Researcher: How does a nanobody grip a patch of strands and loops that mixes aromatic rings, small hydrophobic side chains and exposed backbone? That is the problem posed by this secretion system C-terminal sorting domain-containing protein from Prevotellaceae.

The target sequence: MRMPSATQVAADYEDRVVTVGISRYTGNVQVYVYDANGIVVGYTVSSISGSGTVTLDTSNLPQGDYTLCIILDNATYSGEFLI

The starting nanobody, numbered sequentially: QVQLVESGGGSVQAGGSLRLSCAASGTTDSLFWVGWFRQAPGKEREGVAALIVFDGRTYYADSVKGRFTVSLDNAKNTVYLQMNSLKPEDTALYYCAAIPLRGPGSSGGKPYYYWGQGTQVTVSA

Predicted structure:
Amino acid sequence: MRMPSATQVAADYEDRVVTVGISRYTGNVQVYVYDANGIVVGYTVSSISGSGTVTLDTSNLPQGDYTLCIILDNATYSGEFLI
Amino acid sequence: QVQLVESGGGSVQAGGSLRLSCAASGTTDSLFWVGWFRQAPGKEREGVAALIVFDGRTYYADSVKGRFTVSLDNAKNTVYLQMNSLKPEDTALYYCAAIPLRGPGSSGGKPYYYWGQGTQVTVSA
Repeated sequence: MRMPSATQVAADYEDRVVTVGISRYTGNVQVYVYDANGIVVGYTVSSISGSGTVTLDTSNLPQGDYTLCIILDNATYSGEFLI
Repeated sequence: QVQLVESGGGSVQAGGSLRLSCAASGTTDSLFWVGWFRQAPGKEREGVAALIVFDGRTYYADSVKGRFTVSLDNAKNTVYLQMNSLKPEDTALYYCAAIPLRGPGSSGGKPYYYWGQGTQVTVSA
């Protein structure tokens, strides 16, 4: 009998869109983007059943350093990216 | 749903200090983000200080860095802004703001901030 695989989270930034891919997860997903001054400038929330993607449009954000924060029910992931 | 009440504003001479408090109450989950904004007459509201609740990281506008400190007392659900070495340019209405961890759903990608009503800080030369 095979043991269940762990949740996997991956994020990518391309063409002014942040895309978060999630697998082996069922629950809520919150995605935040905050700027270099810590001001939250992007937010979306979704529900995932088994697997899915969440996208956040950044077309209205100026060039600069940003932090992406991905909140699952029991885990938090973060990473920096440049616009 | 979240209510924010600021206190601690007032008048002070340049070089002085003030501590602002922001009590958070109402029906909400844990907070994700807390922070302070300010608005001087004739100016746009600007971010002053921010705290990311889950990891404790803090951020400051360049104009206040080294002089202001934001903090959170989780036991009291109270956000503080310690303001030292105050300058006349810091004169403004100061607003506490917060984003709950499980905030309202949002399409279009913009966060929903909860706002206090503000507390006045006046710094005389």

Modeller: Greasy side chains need shapes that fit them, and backbone groups need hydrogen-bond partners. Every structure and binding outcome here is computed, not measured. Each variant is compared with the reference, the best design so far.

Researcher: Quick sanity check on F54L/Y113T: gain, loss, or wash?

Modeller: A large predicted loss, with no reliable pose. In the reference, CDR2's Phe54 rests on target Cys69 and Thr76, and CDR3's Tyr113 hydrogen-bonds to the backbone of target Val40. The shorter replacements may not reach those partners.

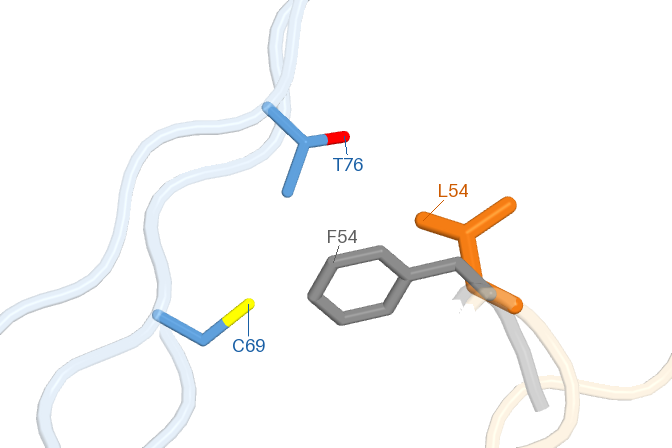
F54L, overlaid on the reference pose, by target Cys69 and Thr76, with the old side chain gray, the new one orange and target residues blue. Throughout, dashed lines are the polar contacts of just the one model drawn; only those that persist from model to model count as bonds in the text.

Researcher: How does Y59L/Y113H change affinity for the target?

Modeller: The prediction lowers it sharply and leaves the docking uncertain. CDR2's Tyr59 normally lies against target Tyr34, Asn37 and Gly38. Leucine lacks its flat face, and histidine may be too short for the binder's Tyr113 bond to target Val40.

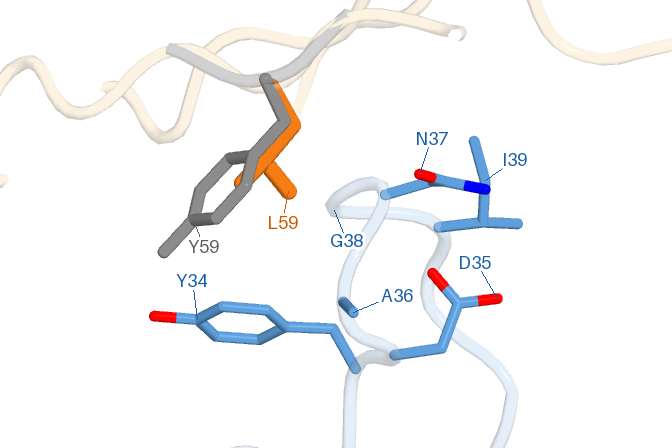
Y59L, overlaid on the reference pose, by target Tyr34 and Asp35 through Ile39.

Researcher: Explain how L101V/R102P changes binding.

Modeller: It badly erodes predicted binding, and no dependable pose emerges. In the reference CDR3, Leu101 touches target Ile71 and bonds through its backbone to target Gln30, while Arg102 forms a salt bridge with target Asp73. A branched valine beside a rigid proline may distort the loop.

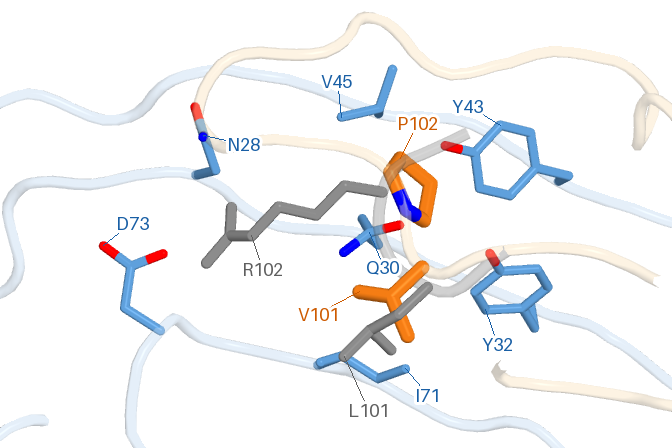
L101V/R102P, overlaid on the reference pose, by target residues including Gln30, Ile71 and Asp73.

Researcher: Is the W33E/F54Y variant a weaker or stronger partner?

Modeller: Much weaker in the model, without a credible pose. CDR1's Trp33 ordinarily covers target Val40 and hydrogen-bonds to the target's Gly38 backbone. Glutamate has neither its ring nor its donor, and tyrosine adds a hydroxyl near target Cys69. Either could be responsible.

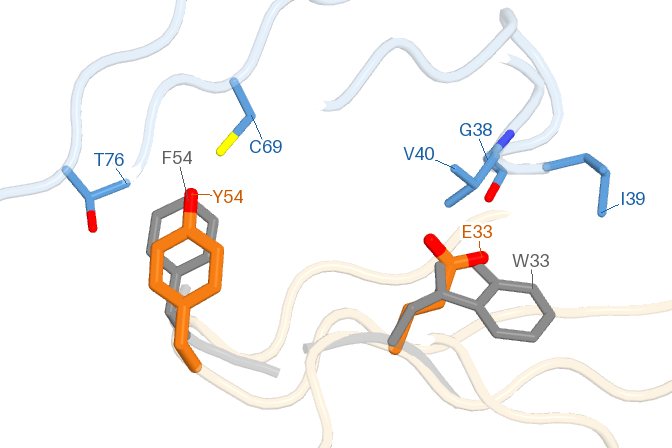
W33E/F54Y, overlaid on the reference pose, by target Gly38, Ile39, Val40, Cys69 and Thr76.

Researcher: And Y59T/G109L: gain, loss, or wash?

Modeller: A heavy computed loss, with the binder's placement unresolved. Threonine gives up the ring that meets target Tyr34. CDR3's Gly109 pairs backbone to backbone with target Tyr43 in the reference, and leucine might disturb that, though the effects can't be separated.

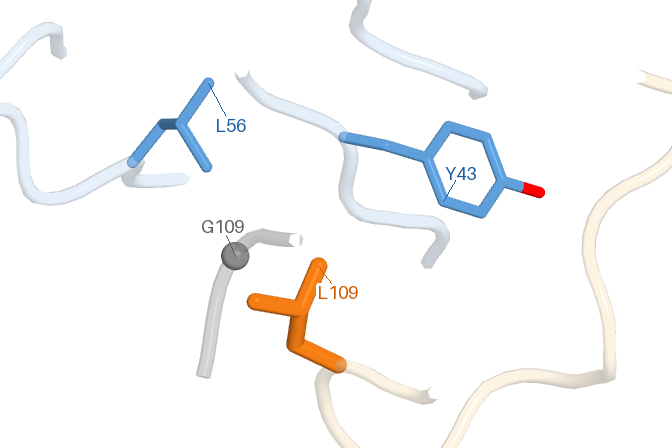
G109L, overlaid on the reference pose, by target Tyr43 and Leu56.

Researcher: What does Y59A/R102Q do to affinity?

Modeller: It is expected to fall steeply, and no pose is trustworthy. Alanine removes most of the binder's surface against target Tyr34, Asn37 and Gly38, while neutral glutamine cannot form a salt bridge to target Asp73.

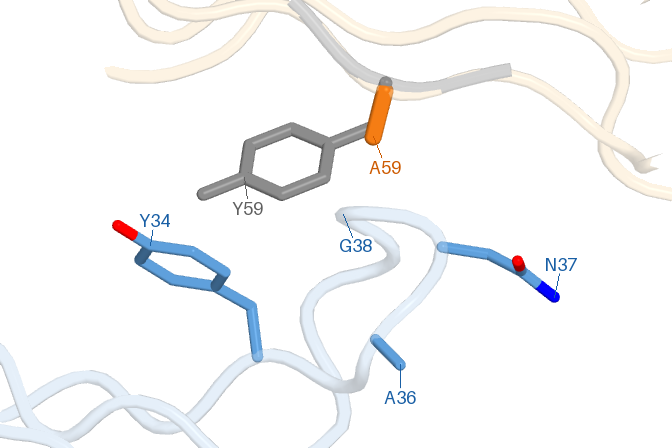
Y59A, overlaid on the reference pose, by target Tyr34, Ala36, Asn37 and Gly38.

Researcher: Briefly, how does F32L/G109E change binding?

Modeller: It greatly erodes modelled binding. CDR1's Phe32 spans target Tyr32, Cys69 and Ile71, whereas leucine misses Cys69. Binder Glu109 only grazes target Tyr43, losing the backbone pairing, and binder Tyr113 loses its bond to target Val40. The grip seems to loosen in several places.

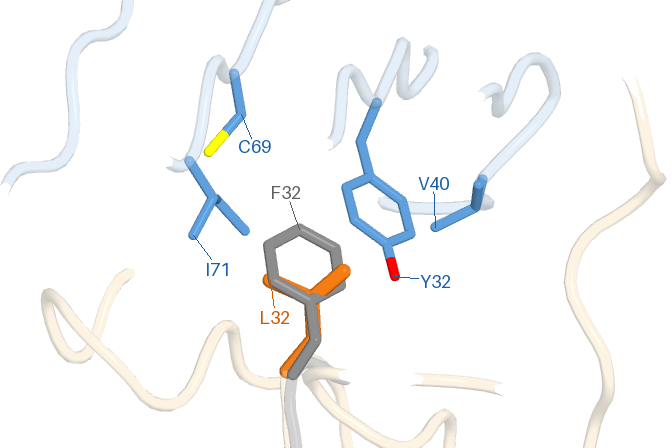
F32L by target Tyr32, Val40, Cys69 and Ile71.

Researcher: Is G109Q/Y112E a weaker or stronger partner?

Modeller: Stronger, by prediction, so it becomes the reference. Binder Gln109 hardly meets target Tyr43, and CDR3's position 112 has no lasting target contact before or after. Binder Arg57 gains a salt bridge to target Glu80, while binder Pro100 loses its backbone bond to target Tyr32. These contacts don't clearly explain the improvement.

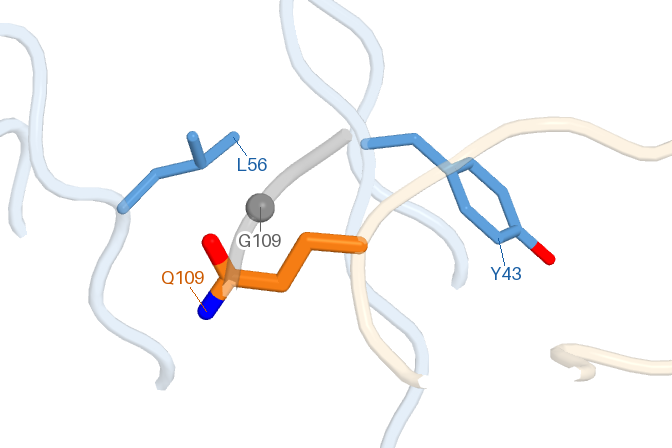
G109Q by target Tyr43 and Leu56.

Researcher: Quick check on F32A/G105N: gain, loss, or wash?

Modeller: A large predicted loss, with no convincing pose. Alanine cannot cover target Tyr32, Cys69 and Ile71 as the binder's Phe32 does. CDR3's Gly105 only brushes target Tyr43 and Val45, so I suspect the missing ring, although asparagine could also alter the loop.

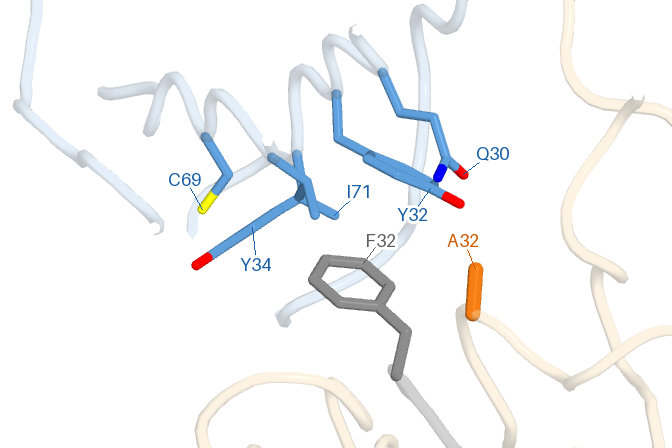
F32A by target Gln30, Tyr32, Tyr34, Cys69 and Ile71.

Researcher: How does I99V/G105A change affinity?

Modeller: It raises predicted affinity, and both mutations are kept. In CDR3, Ile99 leans on target Tyr32, whereas Val99 sits against target Val40; Ala105 just skims target Val45. Binder Phe32 now also reaches target Tyr34 and Val40, and binder Pro100 regains its bond to target Tyr32, though the Arg57 salt bridge goes. The smaller valine may let neighbours settle closer, but it isn't tested alone.

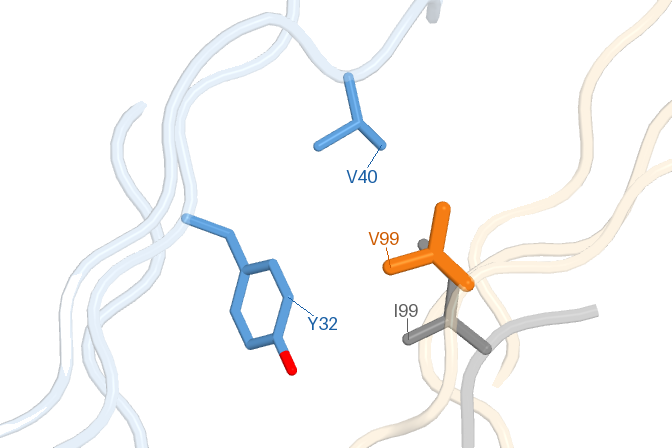
I99V by target Tyr32 and Val40.

Researcher: What does R102G/Q109G do to binding?

Modeller: It boosts computed binding and becomes the reference. Before this change, binder Arg102 bonds through its backbone to target Gln30; Gly102 bonds instead to target Tyr32 and Tyr43. Binder Gln109 has by now recovered the backbone pairing with target Tyr43. Glycine keeps that but drops the contacts with target Thr55, Leu56 and Asp57. Binder Leu101 also loses a backbone bond to target Tyr32, and binder Pro111 leaves target Tyr43. Perhaps glycine's flexibility lets the loop present its backbone better.

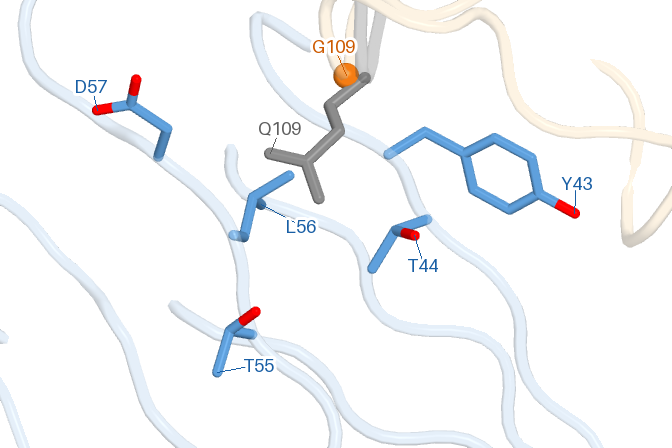
Q109G by target Tyr43, Thr44, Thr55, Leu56 and Asp57.

Researcher: Is I52L/P111N a weaker or stronger partner?

Modeller: Far weaker, the prediction suggests, with no settled pose. In the reference, CDR2's Ile52 touches target Tyr34, and CDR3's Pro111 lies along target Val40, Val41 and Gly42. Leucine branches differently, and asparagine trades a rigid nonpolar ring for a polar amide, so either fit could suffer.

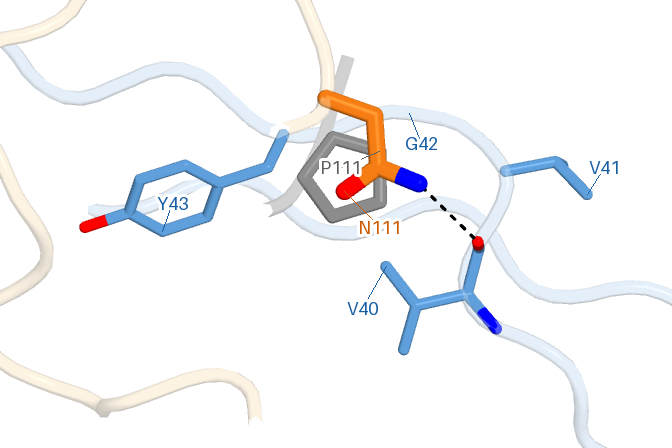
P111N by target Val40, Val41, Gly42 and Tyr43.

Researcher: F32I/P111V, then: gain, loss, or wash?

Modeller: A major modelled loss. Binder Ile32 keeps target Tyr32 and Ile71 but gives up Tyr34, Val40 and Cys69, and binder Val111 misses target Val41. Binder Tyr59 also loses target Tyr34, and binder Val99 loses target Val40. Being hydrophobic is apparently not enough without the right shape.

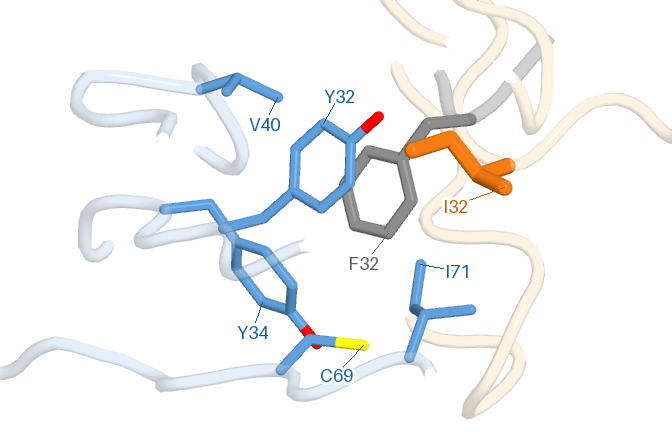
F32I by target Tyr32, Tyr34, Val40, Cys69 and Ile71.

Researcher: How does W33R/I52Y change affinity?

Modeller: Predicted affinity drops sharply, and the docking is unreliable. Arginine can donate hydrogen bonds, but it puts a charge where the binder's Trp33 covers target Val40. Tyrosine may be too bulky where binder Ile52 meets target Tyr34.

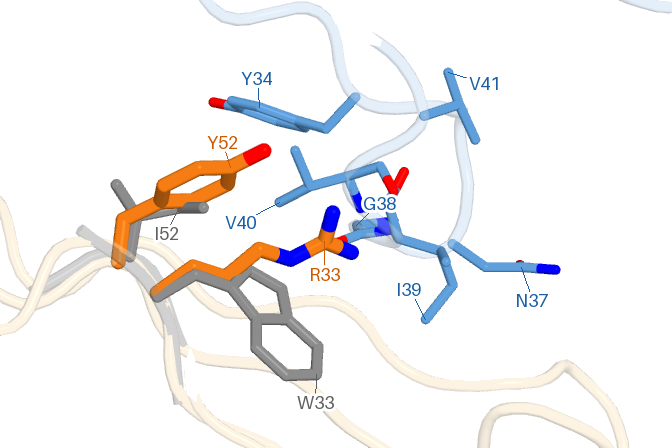
W33R/I52Y, overlaid on the reference pose, by target Tyr34 and Asn37 through Val41.

Researcher: Explain briefly how Y59G/P100I changes binding.

Modeller: It severely erodes predicted binding. Binder Gly59 loses the tyrosine's packing and hydrogen bond with target Tyr34, and scarcely reaches Asn37 and Gly38. Binder Ile100 loses the backbone bond to target Tyr32. Binder Trp33, Leu101 and Gly102 pick up target Ile39, Tyr32 and Gln30 respectively, but that seemingly cannot compensate, especially as binder Phe32, Val99 and Gly102 also shed contacts.

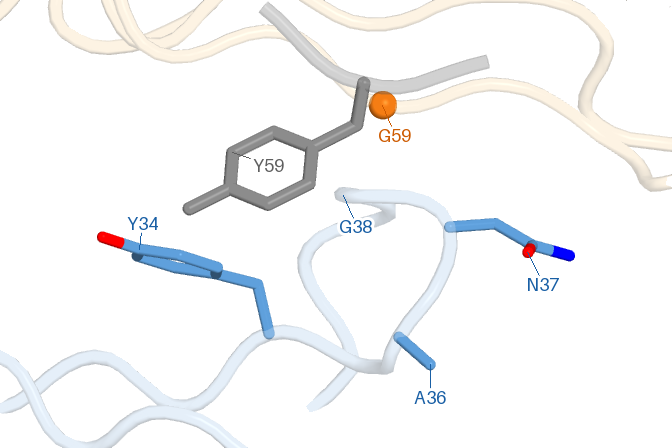
Y59G by target Tyr34, Ala36, Asn37 and Gly38.

Researcher: Is P100L/K110T a weaker or stronger partner?

Modeller: Weaker in the model, so the reference stays. Binder Leu100 keeps the backbone bond to target Tyr32, and CDR3's position 110 makes only glancing contact either way. Binder Pro111 regains target Tyr43, but binder Val99 leaves target Val40, and the hydrogen bonds from binder Tyr59 to target Tyr34 and binder Gly102 to target Tyr43 disappear. Proline may help hold the loop in shape.

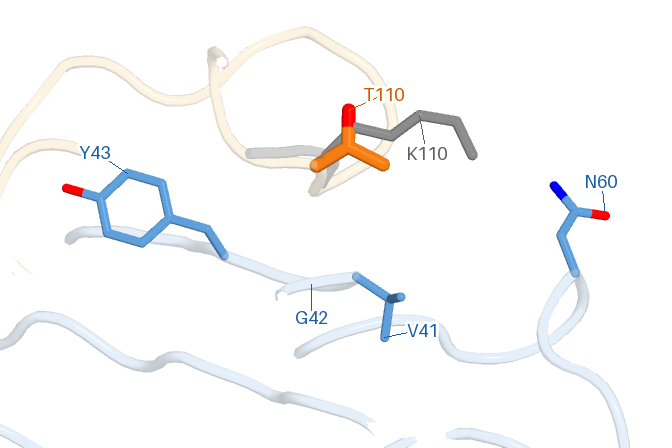
K110T by target Val41, Gly42, Tyr43 and Asn60.

Researcher: Which design comes out best overall?

Modeller: The one carrying I99V/R102G/G105A/Y112E, with position 109 back to glycine. It is predicted to bind far better than the start, with a confidently modelled interface.

Its sequence: QVQLVESGGGSVQAGGSLRLSCAASGTTDSLFWVGWFRQAPGKEREGVAALIVFDGRTYYADSVKGRFTVSLDNAKNTVYLQMNSLKPEDTALYYCAAVPLGGPASSGGKPEYYWGQGTQVTVSA

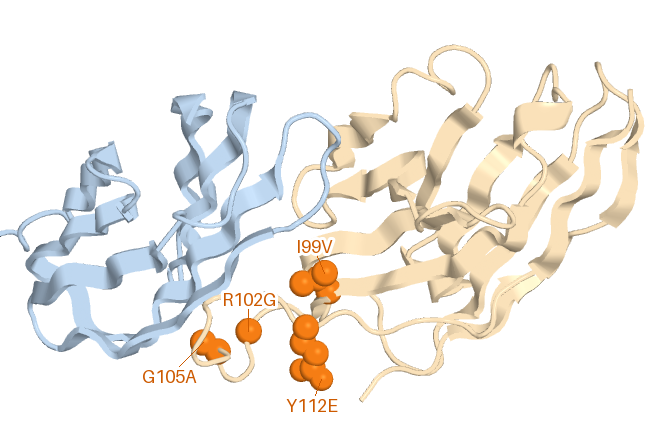
The final complex, with the target pale blue, the binder pale orange and side chains that differ from the start as orange spheres.

Researcher: What does this target want from a binder?

Modeller: The predictions favor broad aromatic faces. Binder Phe32 spans target Tyr32, Tyr34, Val40, Cys69 and Ile71. Binder Trp33 and Tyr113 combine packing on target Val40 with hydrogen bonds to target backbone, while binder Tyr59 engages target Tyr34 and binder Phe54 covers target Cys69 and Thr76. Compact nonpolar residues complete the fit: the binder's Ile52 on target Tyr34, its Val99 on Val40, and its Pro111 along Val40 to Gly42. The binder's framework Phe37 meets target Ile39.

They also favor a CDR3 that bonds through its backbone, using Pro100, Gly102, Gly103 and Gly109 to reach target Tyr32 and Tyr43. Neither salt bridge survives in the best design.

They disfavor shrinking the aromatics, putting charge at binder position 33, or replacing the prolines at 100 and 111. Because every variant pairs mutations, these preferences remain inferences about any single position.